# Nanobody substitutions against a Kiloniella litopenaei ParB domain protein

The target is the ParB N-terminal domain-containing protein from Kiloniella litopenaei.

Target sequence: MKISKSSGKLFPIKKMLIKLLGIDRFGRKKVLKVHTLNIDEIYVPAGRRKELDPEKLKLTADKIMEETEQNPISVRQGKGRYVLLRGVHRLEARKALGETTIKGHILQAKQR

Starting nanobody, numbered sequentially along the chain: EVQLVESGGGLVQAGGSLRLSCVASGITIGNKLMAWYRQPPGNERDWVATIFSKFTFYADSVKGRFTVSRDNAKNTLYLQMNSLEPEDTATYYCWDSTTNIWGQGTLVTVSS

Backbone model:
Amino acid sequence: MKISKSSGKLFPIKKMLIKLLGIDRFGRKKVLKVHTLNIDEIYVPAGRRKELDPEKLKLTADKIMEETEQNPISVRQGKGRYVLLRGVHRLEARKALGETTIKGHILQAKQR
Amino acid sequence: EVQLVESGGGLVQAGGSLRLSCVASGITIGNKLMAWYRQPPGNERDWVATIFSKFTFYADSVKGRFTVSRDNAKNTLYLQMNSLEPEDTATYYCWDSTTNIWGQGTLVTVSS
């Protein structure tokens, strides 16, 4: 597959970023793979945990029960476990409902 | 050190009631997301009930019979179990989502 380059905006490091990030010449991201992750393997950083809002968690749990919350969370690979990047309400709502797995994207470091 | 200690289990006849307690030390349970699980003999651990702030969630098999609550002054989580059935026989565990710590469990046996 031919790698597309954007005109005049590529710095010397952009060749590596295009290969790693999968950005085409129009700056569009390719579709990220969705993984089924074990919730007990996901660490929630303190900063993400303090964002928890009980009302939003309740609404998110309701959407899960109605099968209208399908958006994957985002994690990165950490030492021996995943680290949550985005989706703390989706993750914690599934925990609150007793679920053991969740759909997520596994992102590279510094890709949030 | 964070500890969760369950108590209140025992032998009860079908139709009876028990109240389980989970005393926390090393953390303040406050409005934290906490849950009760149970493990029937020879089976996997199953989710029972969750409390987060003022919101509660229940497995279908216990709705209307079990009530989760907490007393922040005593730093204690409760599970009131009414209309007990033989299928409720299990070791009951308290779980804190923030620390991912489990208690040692308390055995509930419901005789027919």
């Amino acid at each position: 597959m031919k790698i597309s380059k954007s005109s005049g905006k590529l710095f010397p490091i952009k060749k590596m970023l295009i290969k790693l990030l999968g950005i085409d010449r129009f700056g569009r991201k390719k579709v990220l793979k969705v993984h089924t992750l074990n919730i007990d393997e996901i660490y929630v950083p303190a900063g993400r945990r303090k964002e928890l809002d009980p009302e939003k968690l309740k609404l998110t749990a309701d959407k899960i029960m109605e099968e209208t919350e399908q958006n994957p969370i985002s994690v990165r690979q950490g030492k021996g476990r995943y680290v949550l990047l985005r989706g703390v309400h989706r993750l914690e709502a599934r925990k609150a409902l007793g679920e053991t797995t969740i759909k997520g994207h596994i992102l590279q470091a510094k890709q949030r | 050190e964070v500890q969760l200690v369950e108590s209140g289990g025992g032998l009860v006849q079908a139709g009876g009631s028990l109240r389980l307690s989970c005393v926390a030390s090393g953390i303040t349970i406050g409005n934290k997301l906490m849950a009760w699980y149970r493990q029937p003999p020879g089976n996997e651990r199953d989710w029972v009930a969750t409390i987060f702030s003022k919101f509660t969630f229940y497995a279908d098999s216990v709705k209307g019979r079990f009530t989760v609550s907490r007393d922040n002054a005593k730093n204690t989580l409760y599970l009131q179990m009414n209309s007990l059935e033989p299928e409720d026989t299990a070791t009951y565990y308290c779980w804190d989502s923030t620390t991912n710590i489990w208690g040692q469990g308390t055995l509930v046996t419901v005789s027919s």

Every structure and binding outcome described here comes from computation, with nothing measured in the laboratory.

## Round 1

With F52S, predicted affinity falls sharply relative to the starting design. The binder's Phe52, in CDR2, rests against Leu52, Pro54 and Leu57 of the target, where a loop runs into a helix. Serine is probably too small and polar to cover this hydrophobic patch, and the variant cannot be placed reliably on the target. The starting design remains the running best.

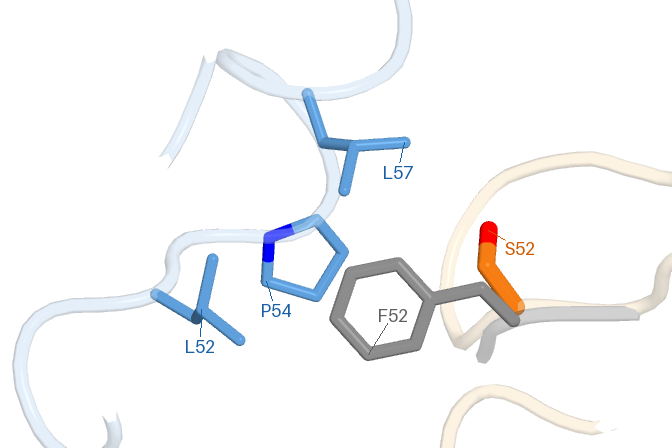
F52S laid onto the earlier pose beside target Leu52, Pro54 and Leu57, with the old side chain gray, the new one orange and target residues blue. Dashes in these pictures mark polar contacts in a single prediction; the discussion ignores those that don't recur across predictions.

## Round 2

K54D and W95E together are predicted to bind far more weakly. In CDR2, Lys54 forms a salt bridge with the target's Glu55, while Trp95 in CDR3 lies against the target's Lys95. Aspartate would turn that attraction into repulsion, and glutamate gives up a broad aromatic surface. Either could matter, and no dependable pose emerges to separate them.

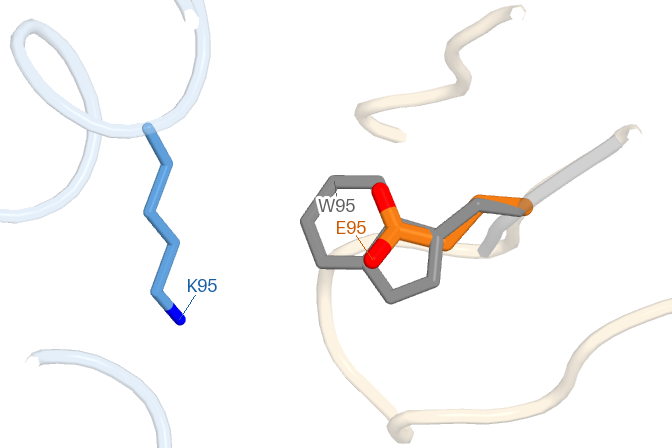
W95E laid onto the earlier pose, next to target Lys95.

## Round 3

F52E brings a large drop in predicted affinity. The ring that covers the target's Leu52, Pro54 and Leu57 gives way to a carboxylate, and the binding mode becomes uncertain. Glutamate reaches farther than serine, but shedding its water against nonpolar side chains is likely to be costly.

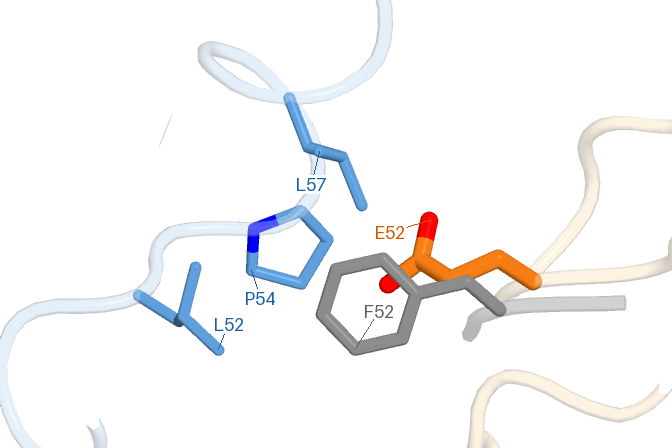
F52E with target Leu52, Pro54 and Leu57.

## Round 4

Combining L33R with S97D makes predicted affinity fall steeply. Leu33 in CDR1 contacts the target's Ala96, and Ser97 in CDR3 only grazes the target's Arg49, Glu92 and Lys95. Arginine brings bulk and charge to a nonpolar contact, while aspartate would face charges of both signs. The complex is too poorly defined to show which is responsible.

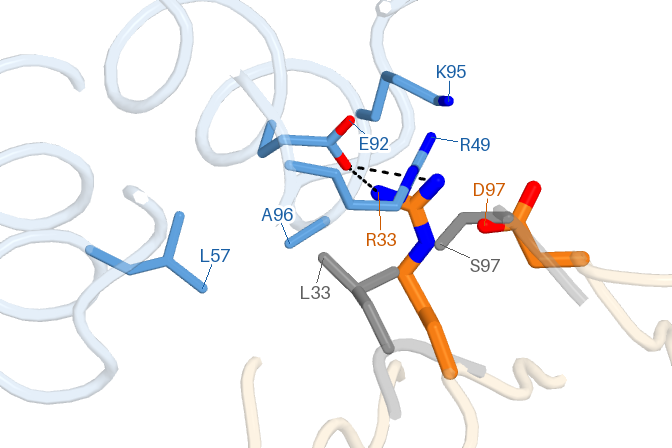
L33R and S97D among target Arg49, Leu57, Glu92, Lys95 and Ala96.

## Round 5

The T50V variant is predicted to bind much more weakly. Thr50 in CDR2 sits against the target's Ala96 and hydrogen-bonds to its backbone. Valine has nearly the same shape but no hydroxyl, and with it the model finds no convincing placement. That points to the hydrogen bond as an important anchor.

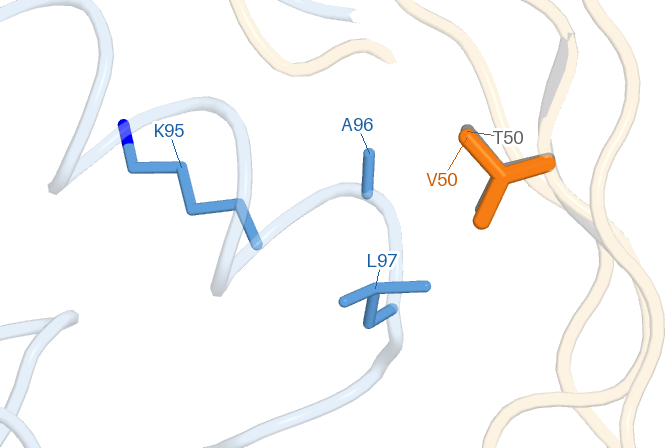
T50V laid onto the earlier pose, near target Lys95, Ala96 and Leu97.

## Round 6

Predicted affinity falls a long way with F55L and F57L. In CDR2, Phe55 lies along the target's Pro54, Glu55 and Lys58. Phe57 spans helical surfaces, touching the target's Leu57, Lys58 and Ala61 on one side and Ala96 and Leu97 on the other. Leucines stay hydrophobic but presumably cover less of this area, and the pose is no longer trustworthy.

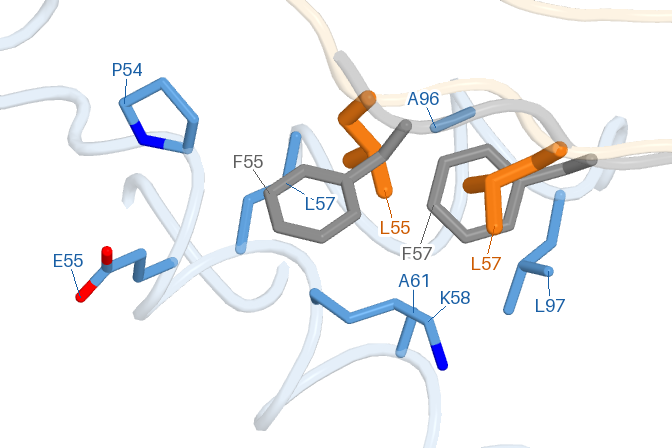
F55L and F57L with target Pro54, Glu55, Leu57, Lys58, Ala61, Ala96 and Leu97.

## Round 7

F55Y paired with S97V is predicted to bind more weakly. Tyrosine adds a hydroxyl to the ring lying on the target's Pro54, Glu55 and Lys58. Valine puts a nonpolar group where serine skirts the target's charged Arg49, Glu92 and Lys95. The variant's position is unresolved, so the contacts cannot assign the loss.

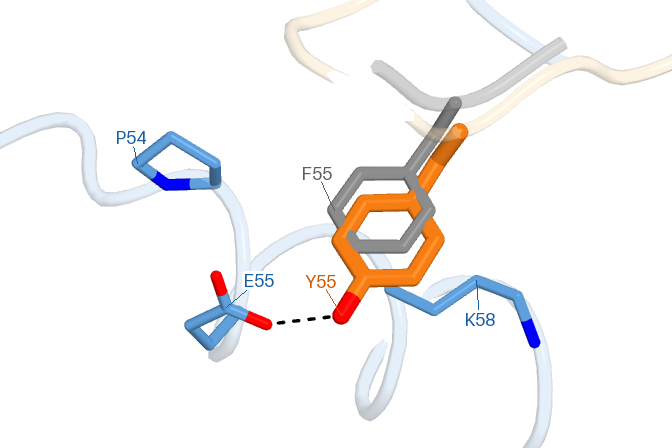
F55Y beside target Pro54, Glu55 and Lys58.

## Round 8

With F55L alone, predicted affinity falls. No reliable pose remains, but a flat ring plausibly fits the target's Pro54 and the aliphatic parts of Glu55 and Lys58 better than branched leucine does. The loss is smaller than in round 6, which suggests that F57L adds a penalty of its own there.

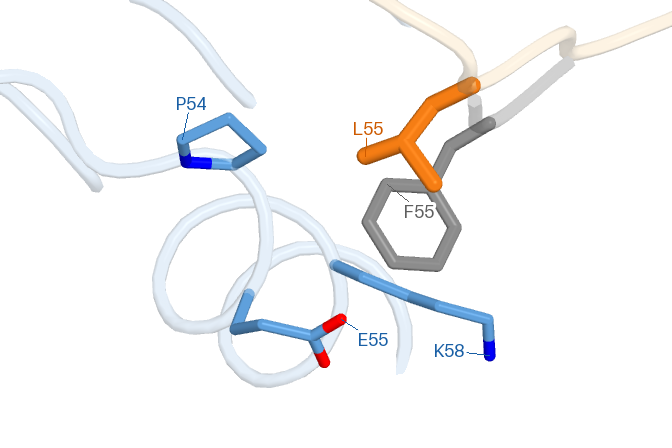
F55L beside target Pro54, Glu55 and Lys58.

## Round 9

T50E and S53K give a variant predicted to bind far more weakly, with no settled orientation. Glutamate replaces the hydroxyl that bonds to the backbone of the target's Ala96, and may also crowd the site. Lysine puts a long, charged chain where little Ser53, also in CDR2, meets the target's Pro54. Round 5 makes position 50 a suspect without clearing position 53.

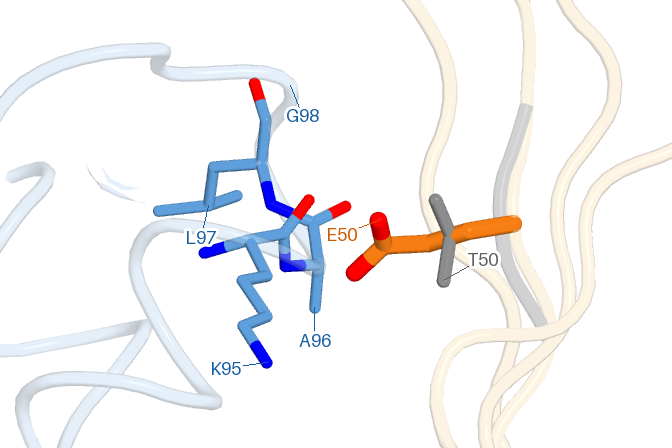
T50E laid onto the earlier pose, near target Lys95, Ala96, Leu97 and Gly98.

## Round 10

Putting F52L together with F55Y lowers predicted affinity greatly. Both alter rings that flank the target's Pro54, and the new arrangement cannot be modelled with confidence. F55Y accompanies a milder loss in round 7, so removing the ring at binder position 52 may be the larger cost, although neither substitution is isolated.

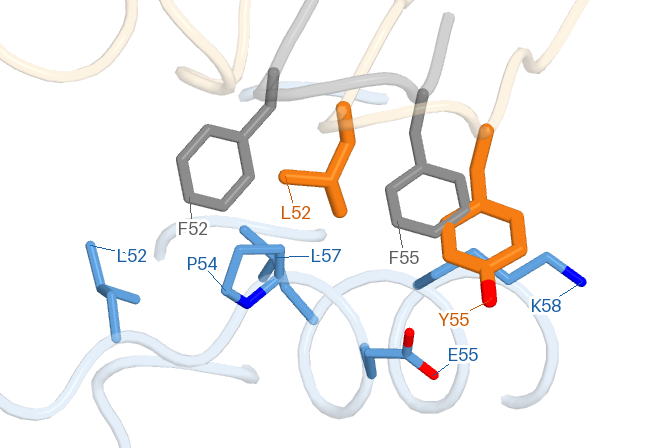
F52L and F55Y with target Leu52, Pro54, Glu55, Leu57 and Lys58.

## Round 11

For L33F, predicted affinity falls heavily. Leucine fits against the target's Ala96, whereas the phenylalanine variant has no well-supported pose. Since both residues are hydrophobic, the likelier problem is shape: a wide, rigid ring may not fit so close to the target helix.

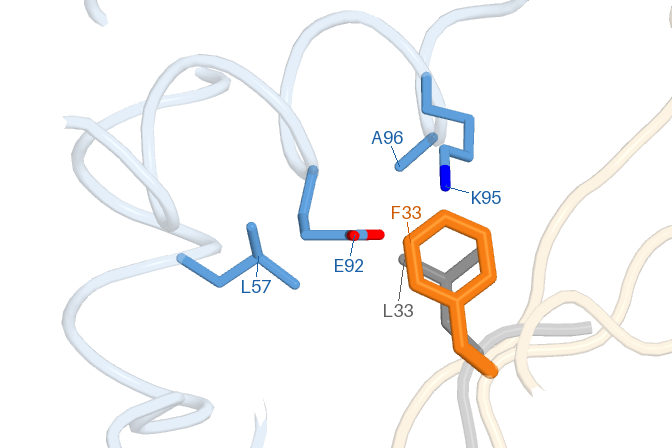
L33F near target Leu57, Glu92, Lys95 and Ala96.

## Round 12

The K54Y nanobody is predicted to bind more weakly, and its placement is doubtful. Tyrosine cannot replace the salt bridge from Lys54 to the target's Glu55. Together with round 2, this suggests a preference for positive charge here. The running best is still the starting design.

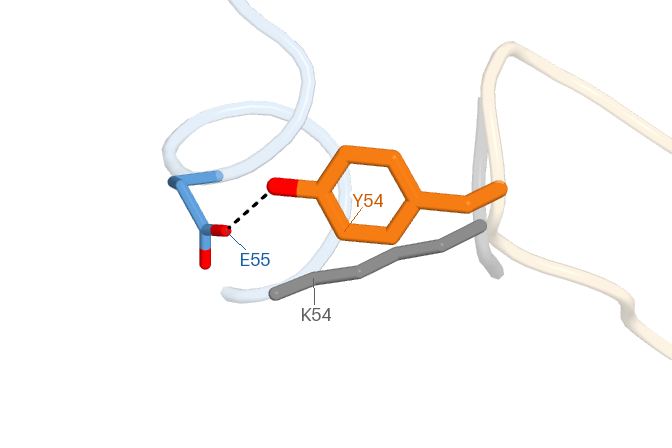
K54Y opposite target Glu55.

## Round 13

With K32H, predicted affinity rises. Neither lysine nor histidine at this CDR1 position keeps a lasting contact with the target, so direct contacts do not explain the gain. Elsewhere, the binder's Ser97 gains a hydrogen bond to the target's Glu92, and its Trp95 loses contact with the target's Lys95, perhaps reflecting a small shift of CDR3. K32H is carried into the running best.

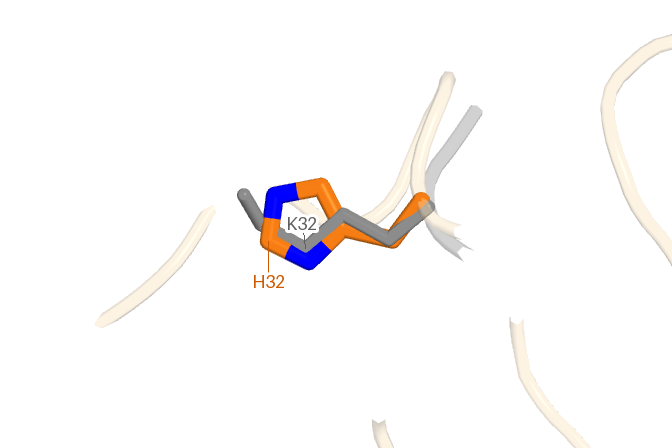
K32H, with no target residue close enough to be drawn.

## Round 14

Adding L33M and T98D yields a design predicted to bind more tightly than the running best. Met33 keeps leucine's contact with the target's Ala96 and also reaches Lys95; its slim, flexible chain may fit where phenylalanine seems not to. In CDR3, Thr98 simply leans on the target's Arg49, whereas Asp98 retains that contact and adds a salt bridge. Either could supply the gain, and both are kept.

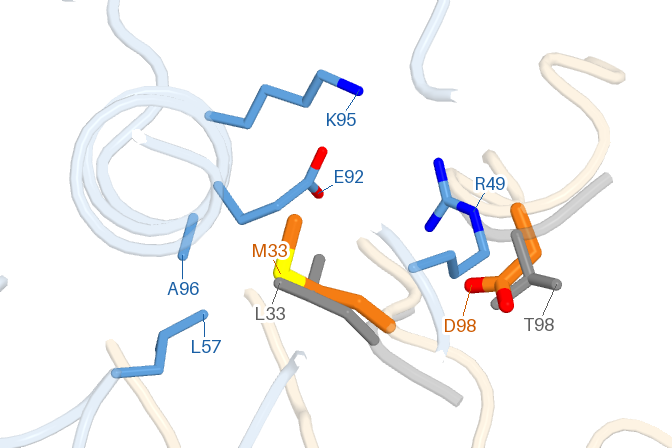
L33M and T98D with target Arg49, Leu57, Glu92, Lys95 and Ala96.

## Round 15

F52L with D98E sends predicted affinity far below that of the running best. The binder's new Leu52 touches only the target's Leu57, giving up the target's Leu52 and Pro54. Glu98 preserves the salt bridge to the target's Arg49 but loses aspartate's close packing. The binder's framework Trp47 also parts from target Ala96, and its Phe57 from target Leu57. This wider loosening fits the idea that Phe52 seats the hydrophobic face, though D98E may contribute. Neither is kept.

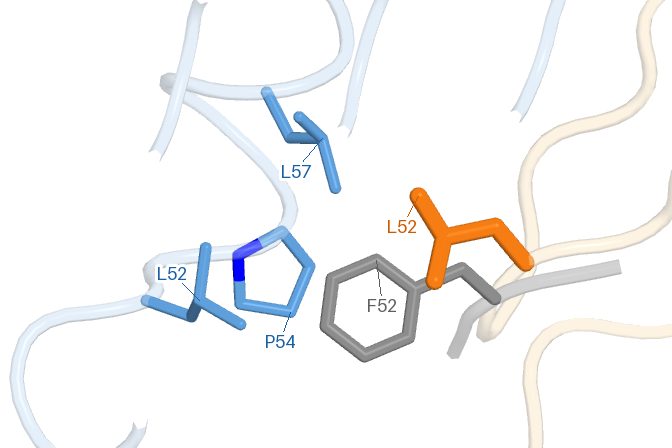
F52L with target Leu52, Pro54 and Leu57.

## Round 16

When T28D and S97D are added, predicted affinity rises above the running best, and both are retained. Position 28 in CDR1 has no persistent target contact as threonine or aspartate. Ser97 makes only light contact, including the hydrogen bond seen in round 13, whereas Asp97 forms salt bridges with the target's Arg49 and Lys95. These plausibly outweigh repulsion from the target's nearby Glu92, although a contribution from T28D cannot be excluded. The result casts suspicion on L33R in round 4, albeit in a different background.

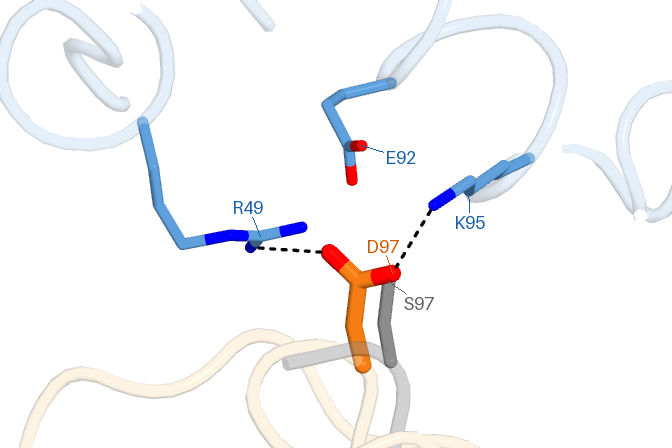
S97D among target Arg49, Glu92 and Lys95.

## The resulting design and what the target favors

The overall best comes from round 16 and carries T28D, K32H, L33M, S97D and T98D. It is predicted to bind much more tightly than the starting nanobody, with a confidently modelled interface.

Final sequence: EVQLVESGGGLVQAGGSLRLSCVASGIDIGNHMMAWYRQPPGNERDWVATIFSKFTFYADSVKGRFTVSRDNAKNTLYLQMNSLEPEDTATYYCWDDDTNIWGQGTLVTVSS

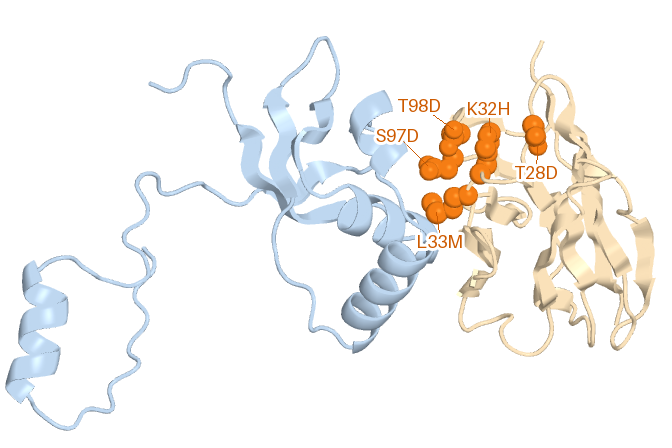
The whole final complex, with the target pale blue, the binder pale orange and side chains that differ from the start as orange spheres.

The predictions favor an aromatic CDR2 face. The binder's Phe52 covers the target's Leu52, Pro54 and Leu57, Phe55 follows the helix from Pro54 to Lys58, and Phe57 extends across to Ala96 and Leu97. The binder's Trp47 and Ser53, neither varied alone, complete this surface. Its Thr50 appears to need the hydroxyl for the backbone of target Ala96, and its position 54 favors lysine opposite target Glu55.

Binder position 33 suits a nonaromatic hydrophobic chain, with Met33 finally touching the target's Glu92, Lys95 and Ala96. In CDR3, the favored design presents Asp97 to the target's Arg49 and Lys95, and Asp98 to Arg49, though each arrives alongside another substitution. His32 improves predicted affinity without an evident contact, and the role of Asp28 is unresolved.

The predictions argue against shrinking the CDR2 rings, placing polar or charged groups at binder position 52, removing the Thr50 hydroxyl or the Lys54 charge, and putting phenylalanine, or probably arginine, at position 33.